Interviewer: The target is a bacterial rubredoxin-like protein: MTLYPVVLMGISLIQYGEDIMATTGEKPGKGAYYCEKCGQRVDLDDHTDTLPPCPKCAHTKYKKG

The starting nanobody, numbered sequentially along its chain, is: QVQLVESGGGLVRPGGSLRLSCAASGSISIFSSMGWYRQAPGKQRELVARIWSFGYTNYADSVKGRFTISRDNAKNAVYLQMNSLKPEDTAVYYCNARDLDYPYEEYWGQGTQVTVSS

Computed backbone of the complex, before any changes:
Amino acid sequence: MTLYPVVLMGISLIQYGEDIMATTGEKPGKGAYYCEKCGQRVDLDDHTDTLPPCPKCAHTKYKKG
Amino acid sequence: QVQLVESGGGLVRPGGSLRLSCAASGSISIFSSMGWYRQAPGKQRELVARIWSFGYTNYADSVKGRFTISRDNAKNAVYLQMNSLKPEDTAVYYCNARDLDYPYEEYWGQGTQVTVSS
């Protein structure tokens, strides 16, 4: 039974050793994000910013830089 | 060099409306996004709204539902429609643009004052 108050989201991403991924419509936090398809960089200013479709190619998946 | 010129600021009573305009000296198609920031006396500058290529928009929580950002590519301009204005919206509003191909390249206007007061 999972009754413990545990924050696993960040640990789970690190645990797999893969790049942190983000998708259009999410609020993944301040930082640089790179389009998976074309490499276009997008910068978000704070935690309330929603990740747009890639402004160059409209692809919706990014790697966190 | 791209220049951004804001207009439309002024004095308005609470509950009123204003429309800010930001005209670019060249084609806005070179930008990944354009947006509006504001800075009140003694406070840090904050993002108000941003519009991206293909029309996607972001808003600060404090203005969501009251402010609408839009763009007109033919006029090389971006607009901020501000409705239901409150005294806490009083600030200098700055237009910002970020280059598509050179992401560290930002352009700023000189700002336009918005004052909401009874």

Designer: All structures and outcomes here are computed, not measured in experiments.

Interviewer: The first variant changes the binder's tryptophan 52 to tyrosine in CDR2 and proline 103 to tyrosine in CDR3. What do the original residues touch?

Designer: Trp52 rests against the target's Val42, Pro52 and Pro55, and Pro103 against its Arg41. The variant comes out far behind in the prediction, with no reliable binding position. A smaller ring may cover that nonpolar patch poorly, or the loop may need proline's rigidity.

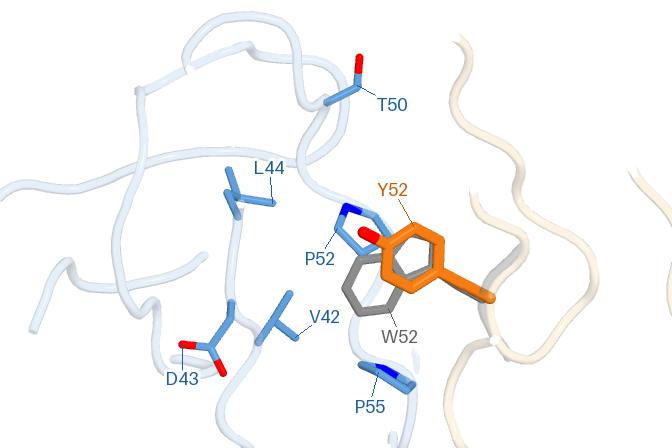
Tryptophan 52 to tyrosine near the target's Val42, Pro52 and Pro55, with old side chains gray, new ones orange and target residues blue. Throughout, dashed lines are the polar contacts of just the one model drawn; the description keeps to bonds found in a majority of the models.

Interviewer: What about tyrosine 56 to glutamine with tyrosine 104 to aspartate?

Designer: Tyr56 in CDR2 lies against the target's Thr24 and its Thr50 to Pro53 stretch, while Tyr104 in CDR3 meets its Arg41. Predicted affinity is much lower, and the docking is uncertain. Losing either ring could be responsible.

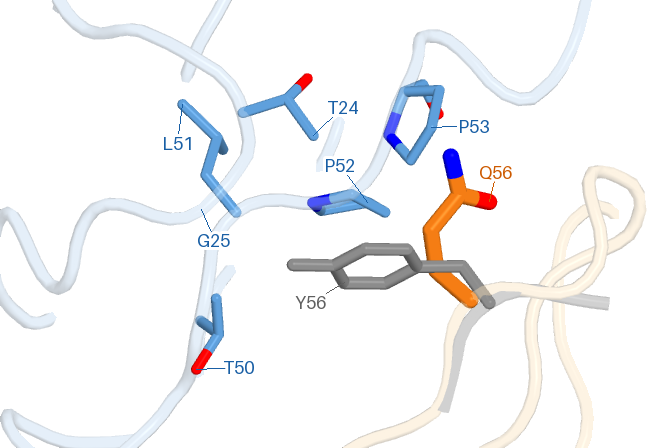
Tyrosine 56 to glutamine, overlaid on the earlier pose near the target's Thr50 to Pro53.

Interviewer: And asparagine 58 to leucine alone?

Designer: This CDR2 asparagine hydrogen-bonds to the backbone of the target's Thr50. The substitution is predicted to be very harmful, leaving no dependable pose. Leucine is similar in size but lacks the amide, which suggests that polar chemistry matters here.

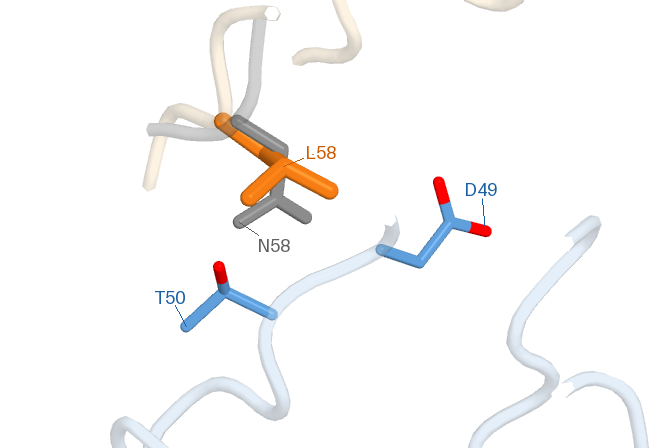
Asparagine 58 to leucine beside the target's Asp49 and Thr50.

Interviewer: How does tyrosine 104 to leucine fare?

Designer: Tyr104 leans on the target's Arg41. The variant comes out ahead in the prediction and becomes the working design. Leucine keeps that contact, perhaps fitting arginine's hydrocarbon stem better, though the contacts alone don't explain the gain.

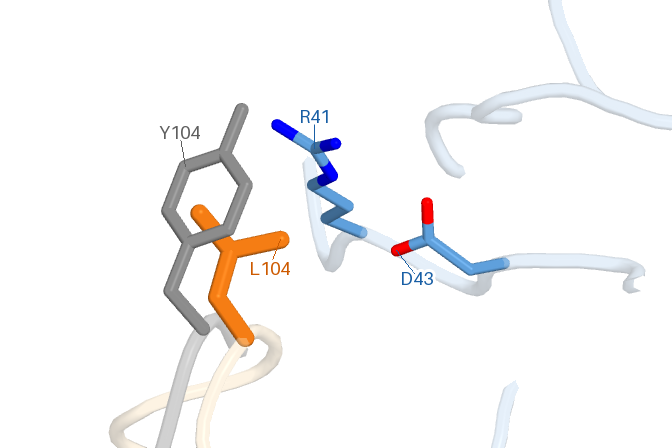
Tyrosine 104 to leucine beside the target's Arg41 and Asp43.

Interviewer: Next come serine 53 to tyrosine, tyrosine 56 to glutamate and leucine 104 to tryptophan.

Designer: Ser53 in CDR2 hydrogen-bonds to the target's Pro55 backbone, Tyr56 covers its Pro52 and Pro53, and Leu104 touches its Arg41. The combination is computed to be highly unfavorable, with no settled placement. Putting a negative charge against prolines is one plausible cause among several.

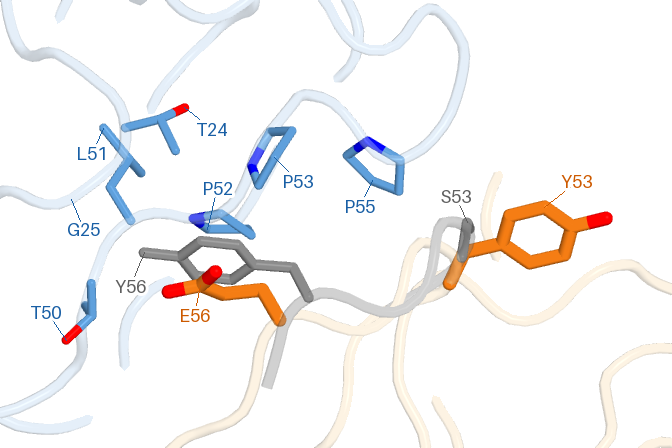
Tyrosine 56 to glutamate and serine 53 to tyrosine near the target's Pro52, Pro53 and Pro55.

Interviewer: What happens with phenylalanine 54 to tyrosine and leucine 104 to glutamine?

Designer: Phe54 in CDR2 spans the target's Pro55 to Ala58, and Leu104 sits on its Arg41. Predicted affinity is lower. Gln104 still meets Arg41, Tyr54 hydrogen-bonds to the target's Lys56 backbone, and the binder's Arg50 gains salt bridges to Asp45 and Asp49. However, the binder's Arg98 loses its bond to the Asp43 backbone and Leu100 leaves Lys56, which may outweigh those gains.

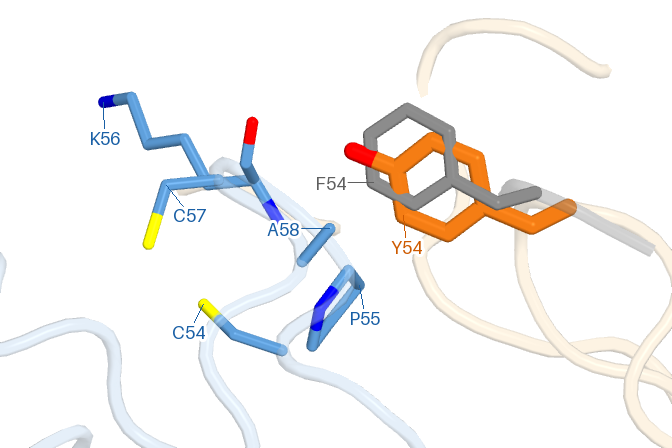
Phenylalanine 54 to tyrosine beside the target's Cys54 to Ala58.

Interviewer: And tryptophan 52 to arginine with phenylalanine 54 to methionine?

Designer: Both rings touch the target's Pro55, with Trp52 also on its Val42 and Pro52. This falls far behind in the prediction, without a trustworthy complex. I suspect that charged arginine suits the nonpolar patch badly, but its effect isn't isolated.

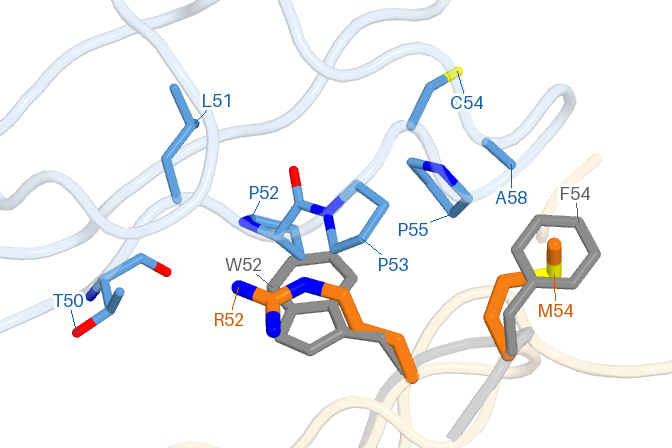
Phenylalanine 54 to methionine and tryptophan 52 to arginine, overlaid on the earlier pose near the target's Pro52, Pro55 and Ala58.

Interviewer: Suppose we change phenylalanine 54 to aspartate and leucine 100 to asparagine?

Designer: Phe54 lies along the target's Pro55 to Ala58. Leu100 in CDR3 contacts its Gln40, Pro55 and Lys56, and bonds to Gln40 through its own backbone. The pair is predicted to be very harmful, and no clear pose emerges. Both substitutions remove hydrophobic cover around Pro55, a likely cost.

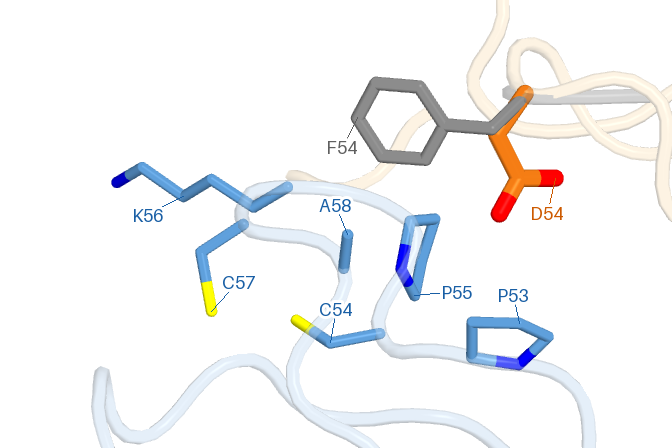
Phenylalanine 54 to aspartate, overlaid on the earlier pose near the target's Pro55 to Ala58.

Interviewer: What about phenylalanine 54 to tyrosine with asparagine 58 to lysine?

Designer: Phe54 has those same neighbors, while Asn58 only grazes the target's Thr50 in this working design. Predicted affinity drops steeply and the placement is unresolved. Tyr54 allowed a defined pose earlier, so suspicion falls on the lysine.

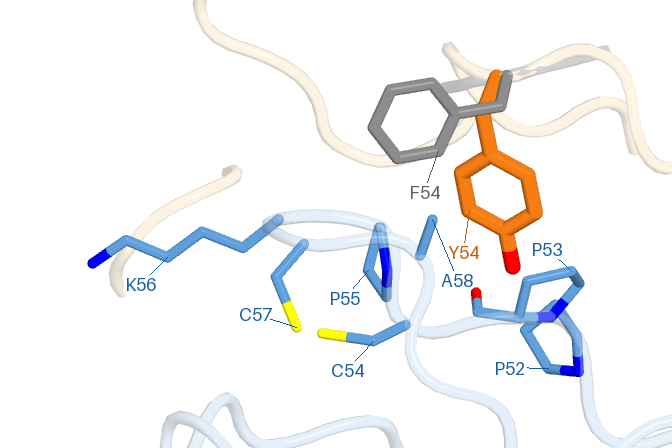
Phenylalanine 54 to tyrosine, overlaid on the earlier pose near the target's Pro55 to Ala58.

Interviewer: How about serine 32 to aspartate, serine 53 to alanine and tyrosine 56 to serine?

Designer: Ser32 in CDR1 touches the target's Pro55, Ser53 bonds to that proline's backbone, and Tyr56 covers its Pro52 and Pro53. The variant is computed to be strongly unfavorable, with no convincing arrangement. The added charge, the missing hydroxyl or the lost ring could each contribute.

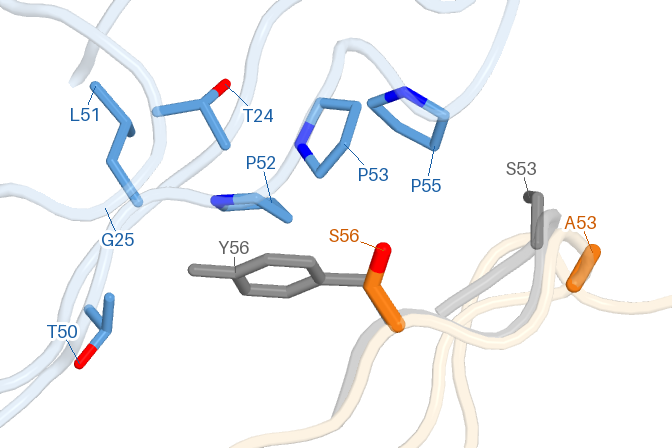
Tyrosine 56 to serine and serine 53 to alanine, overlaid on the earlier pose near the target's Pro52, Pro53 and Pro55.

Interviewer: What does asparagine 58 to lysine do by itself?

Designer: Asn58 just brushes the target's Thr50. The variant comes out far behind in the prediction and lacks a reliable pose, so lysine alone is enough for that result. Such a light contact doesn't explain it, though the longer side chain may not fit.

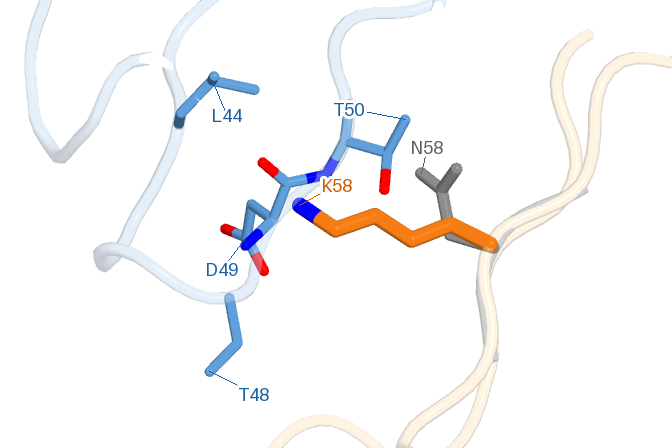
Asparagine 58 to lysine, overlaid on the earlier pose near the target's Thr48 to Thr50.

Interviewer: Then serine 53 to aspartate, asparagine 58 to serine and leucine 100 to asparagine?

Designer: Ser53 and Leu100 both meet the target's Pro55, and Asn58 sits near its Thr50. Predicted affinity is far lower, with uncertain docking. Asn100 has now appeared in two such variants, hinting that the position needs a hydrophobic group, but never alone.

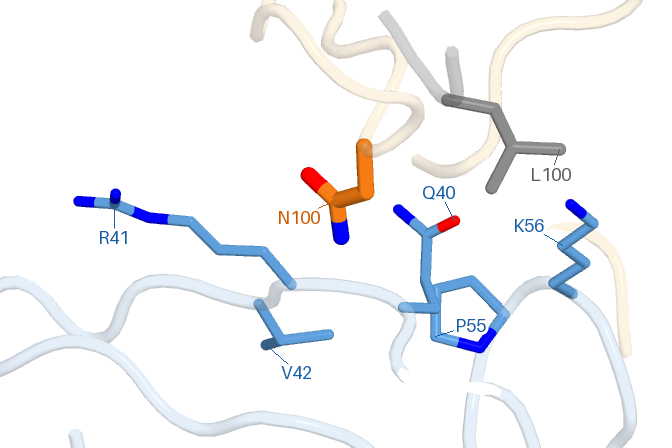
Leucine 100 to asparagine, overlaid on the earlier pose near the target's Gln40, Pro55 and Lys56.

Interviewer: Take serine 29 to aspartate, tyrosine 56 to histidine and aspartate 101 to alanine.

Designer: Ser29 in CDR1 and Asp101 in CDR3 have no lasting target contact, while Tyr56 touches the target's Thr24, Thr50, Pro52 and Pro53. The set is predicted to be helpful and becomes the working design. His56 keeps a ring against the prolines and adds hydrogen bonds to Thr50, including its backbone. The binder's Leu47 and Arg50 engage the target's Asp45 and Asn58 reaches Asp49, although Phe54 leaves Lys56. Histidine seems the likeliest contributor, since Asp29 and Ala101 make no steady contact, but it isn't tested separately.

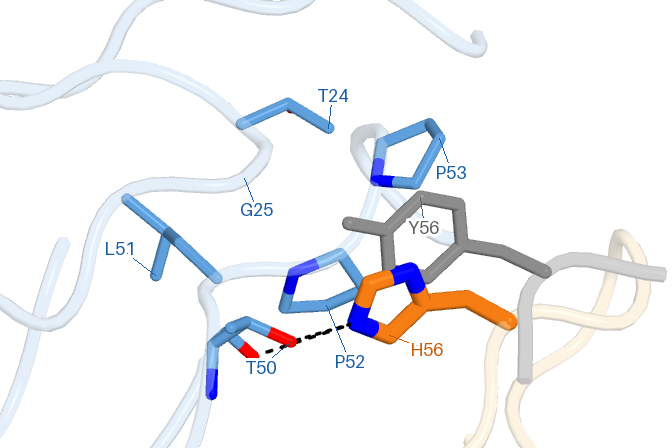
Tyrosine 56 to histidine beside the target's Thr50 to Pro53.

Interviewer: What follows from histidine 56 to tyrosine, threonine 57 to isoleucine and alanine 101 to aspartate?

Designer: His56 bonds to the target's Thr50, neighboring Thr57 skims that residue, and Ala101 has no stable partner. This comes out behind in the prediction. The Thr50 bonds disappear, as do the recently gained contacts with Asp45 and Asp49. Ile57 makes no steady contact and Asp101 only grazes the target's Lys56. That supports keeping His56 and Ala101, without separating them or excluding a cost from isoleucine.

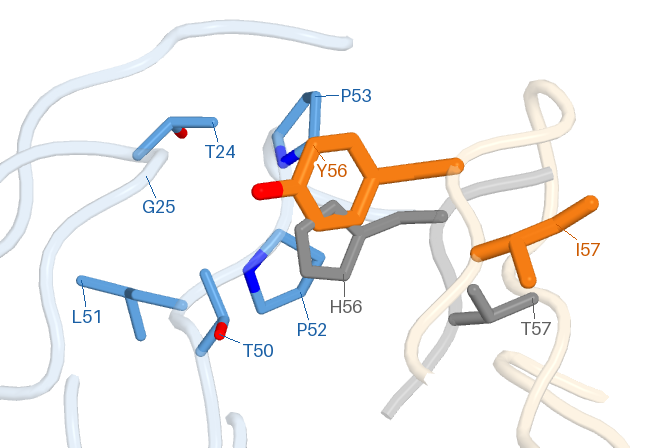
Histidine 56 to tyrosine and threonine 57 to isoleucine near the target's Thr24 and Thr50 to Pro53.

Interviewer: And tryptophan 52 to tyrosine, phenylalanine 54 to tyrosine and leucine 104 to tyrosine?

Designer: Trp52 covers the target's Val42, Pro52 and Pro55, Phe54 its Cys54, Pro55 and Ala58, and Leu104 its Arg41. The result is computed to be very unfavorable, with no dependable pose. Tyrosines at 54 and 104 have each allowed one before, pointing toward the loss of Trp52.

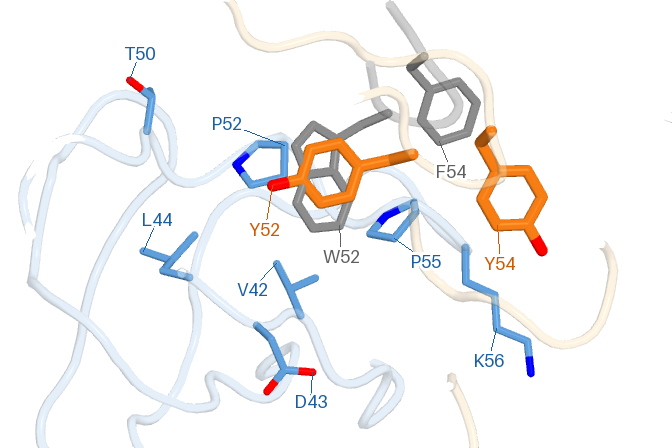
Tryptophan 52 to tyrosine and phenylalanine 54 to tyrosine near the target's Val42, Pro52 and Pro55.

Interviewer: What about serine 32 to proline with tyrosine 59 to valine?

Designer: Ser32 adjoins the target's Pro55, and Tyr59 in CDR2 lightly touches its Thr48. Predicted affinity is much lower, and the complex is poorly defined. Proline may distort CDR1, or Tyr59 may support the nanobody's own structure.

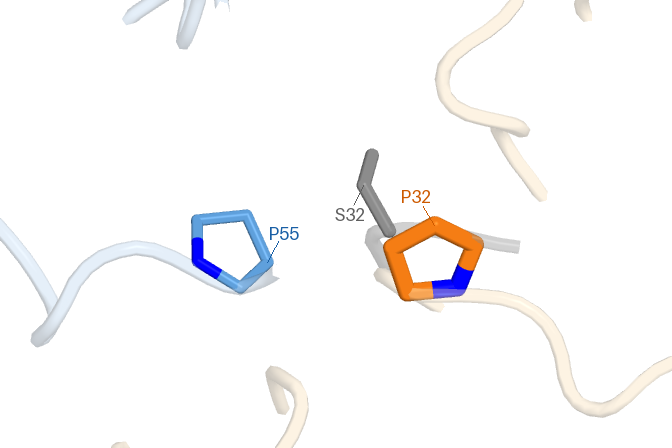
Serine 32 to proline beside the target's Pro55.

Interviewer: How does asparagine 58 to tyrosine fare?

Designer: Asn58 now contacts the target's Asp49 and hydrogen-bonds to Thr50, backbone included. The substitution is predicted to be severely harmful, leaving the placement unclear. Together with leucine and lysine, this suggests a site suited to a compact amide.

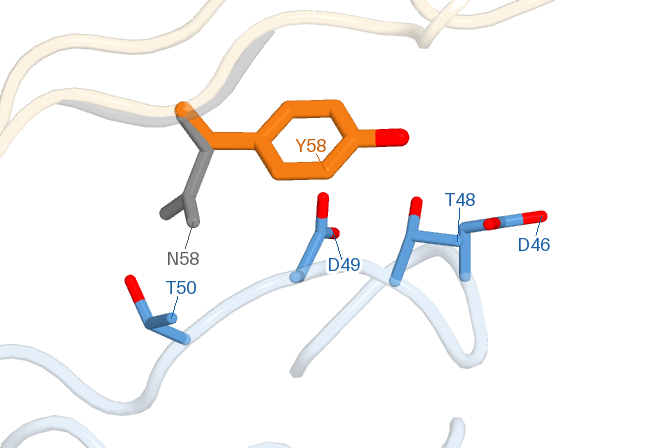
Asparagine 58 to tyrosine, overlaid on the earlier pose near the target's Asp49 and Thr50.

Interviewer: And serine 32 to phenylalanine with arginine 98 to histidine?

Designer: Ser32 touches the target's Pro55, while Arg98 in CDR3 bonds to its Asp43 backbone and forms a salt bridge with Asp45. The variant lands far behind in the prediction, with no credible pose. Shorter, mostly neutral histidine probably cannot replace arginine, and phenylalanine may crowd Pro55.

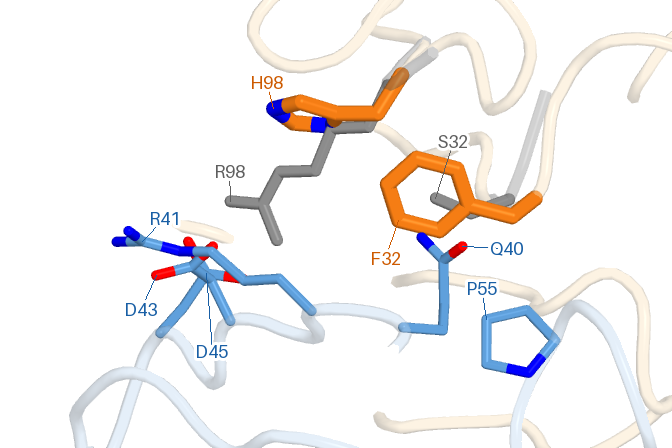
Arginine 98 to histidine and serine 32 to phenylalanine, overlaid on the earlier pose near the target's Asp43, Asp45 and Pro55.

Interviewer: What about serine 53 to arginine with phenylalanine 54 to leucine?

Designer: Ser53 bonds to the target's Pro55 backbone, and Phe54 touches its Cys54, Pro55 and Ala58. Predicted affinity is higher, so both are carried forward. Arg53 preserves the backbone bond and Pro55 contact, Leu54 retains only Ala58, and His56 loses its packing against the target's Thr50 while staying hydrogen-bonded. These contacts don't explain the gain, and neither substitution can take sole credit.

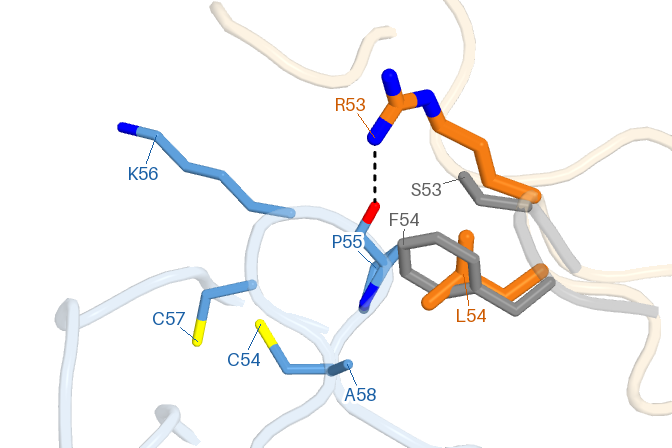
Phenylalanine 54 to leucine and serine 53 to arginine beside the target's Cys54 to Ala58.

Interviewer: Which design is best overall?

Designer: That one, which comes out far ahead of the start in the prediction, with a confidently modelled interface. It carries Asp29, Arg53, Leu54, His56, Ala101 and Leu104.

Its sequence is: QVQLVESGGGLVRPGGSLRLSCAASGSIDIFSSMGWYRQAPGKQRELVARIWRLGHTNYADSVKGRFTISRDNAKNAVYLQMNSLKPEDTAVYYCNARDLAYPLEEYWGQGTQVTVSS

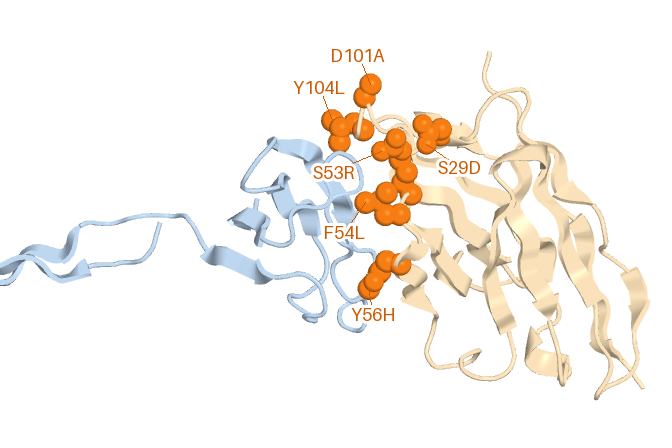
The final complex, with the target pale blue, the binder pale orange and side chains that differ from the start as orange spheres.

Interviewer: What does this target want from a binder?

Designer: The predictions favor nonpolar cover over the target's Val42 and prolines, supplied by the binder's Trp52 and Leu100, with leucines at 54 and 104 against the target's Ala58 and Arg41. Around the target's Thr50 they favor His56, a ring that also hydrogen-bonds, and the compact amide of Asn58. The best design meets the target's Asp45 with Arg50, Arg98 and Tyr37, and its Pro55 with small Ser32 and a hydrogen bond from Arg53.

The clearest thing to avoid is replacing Asn58 with a hydrophobic, long or bulky side chain. The predictions also disfavor replacing Trp52, Arg98 or Ser32, removing the ring at 56, making position 100 polar, or placing acids against the prolines, though that evidence comes from combined substitutions.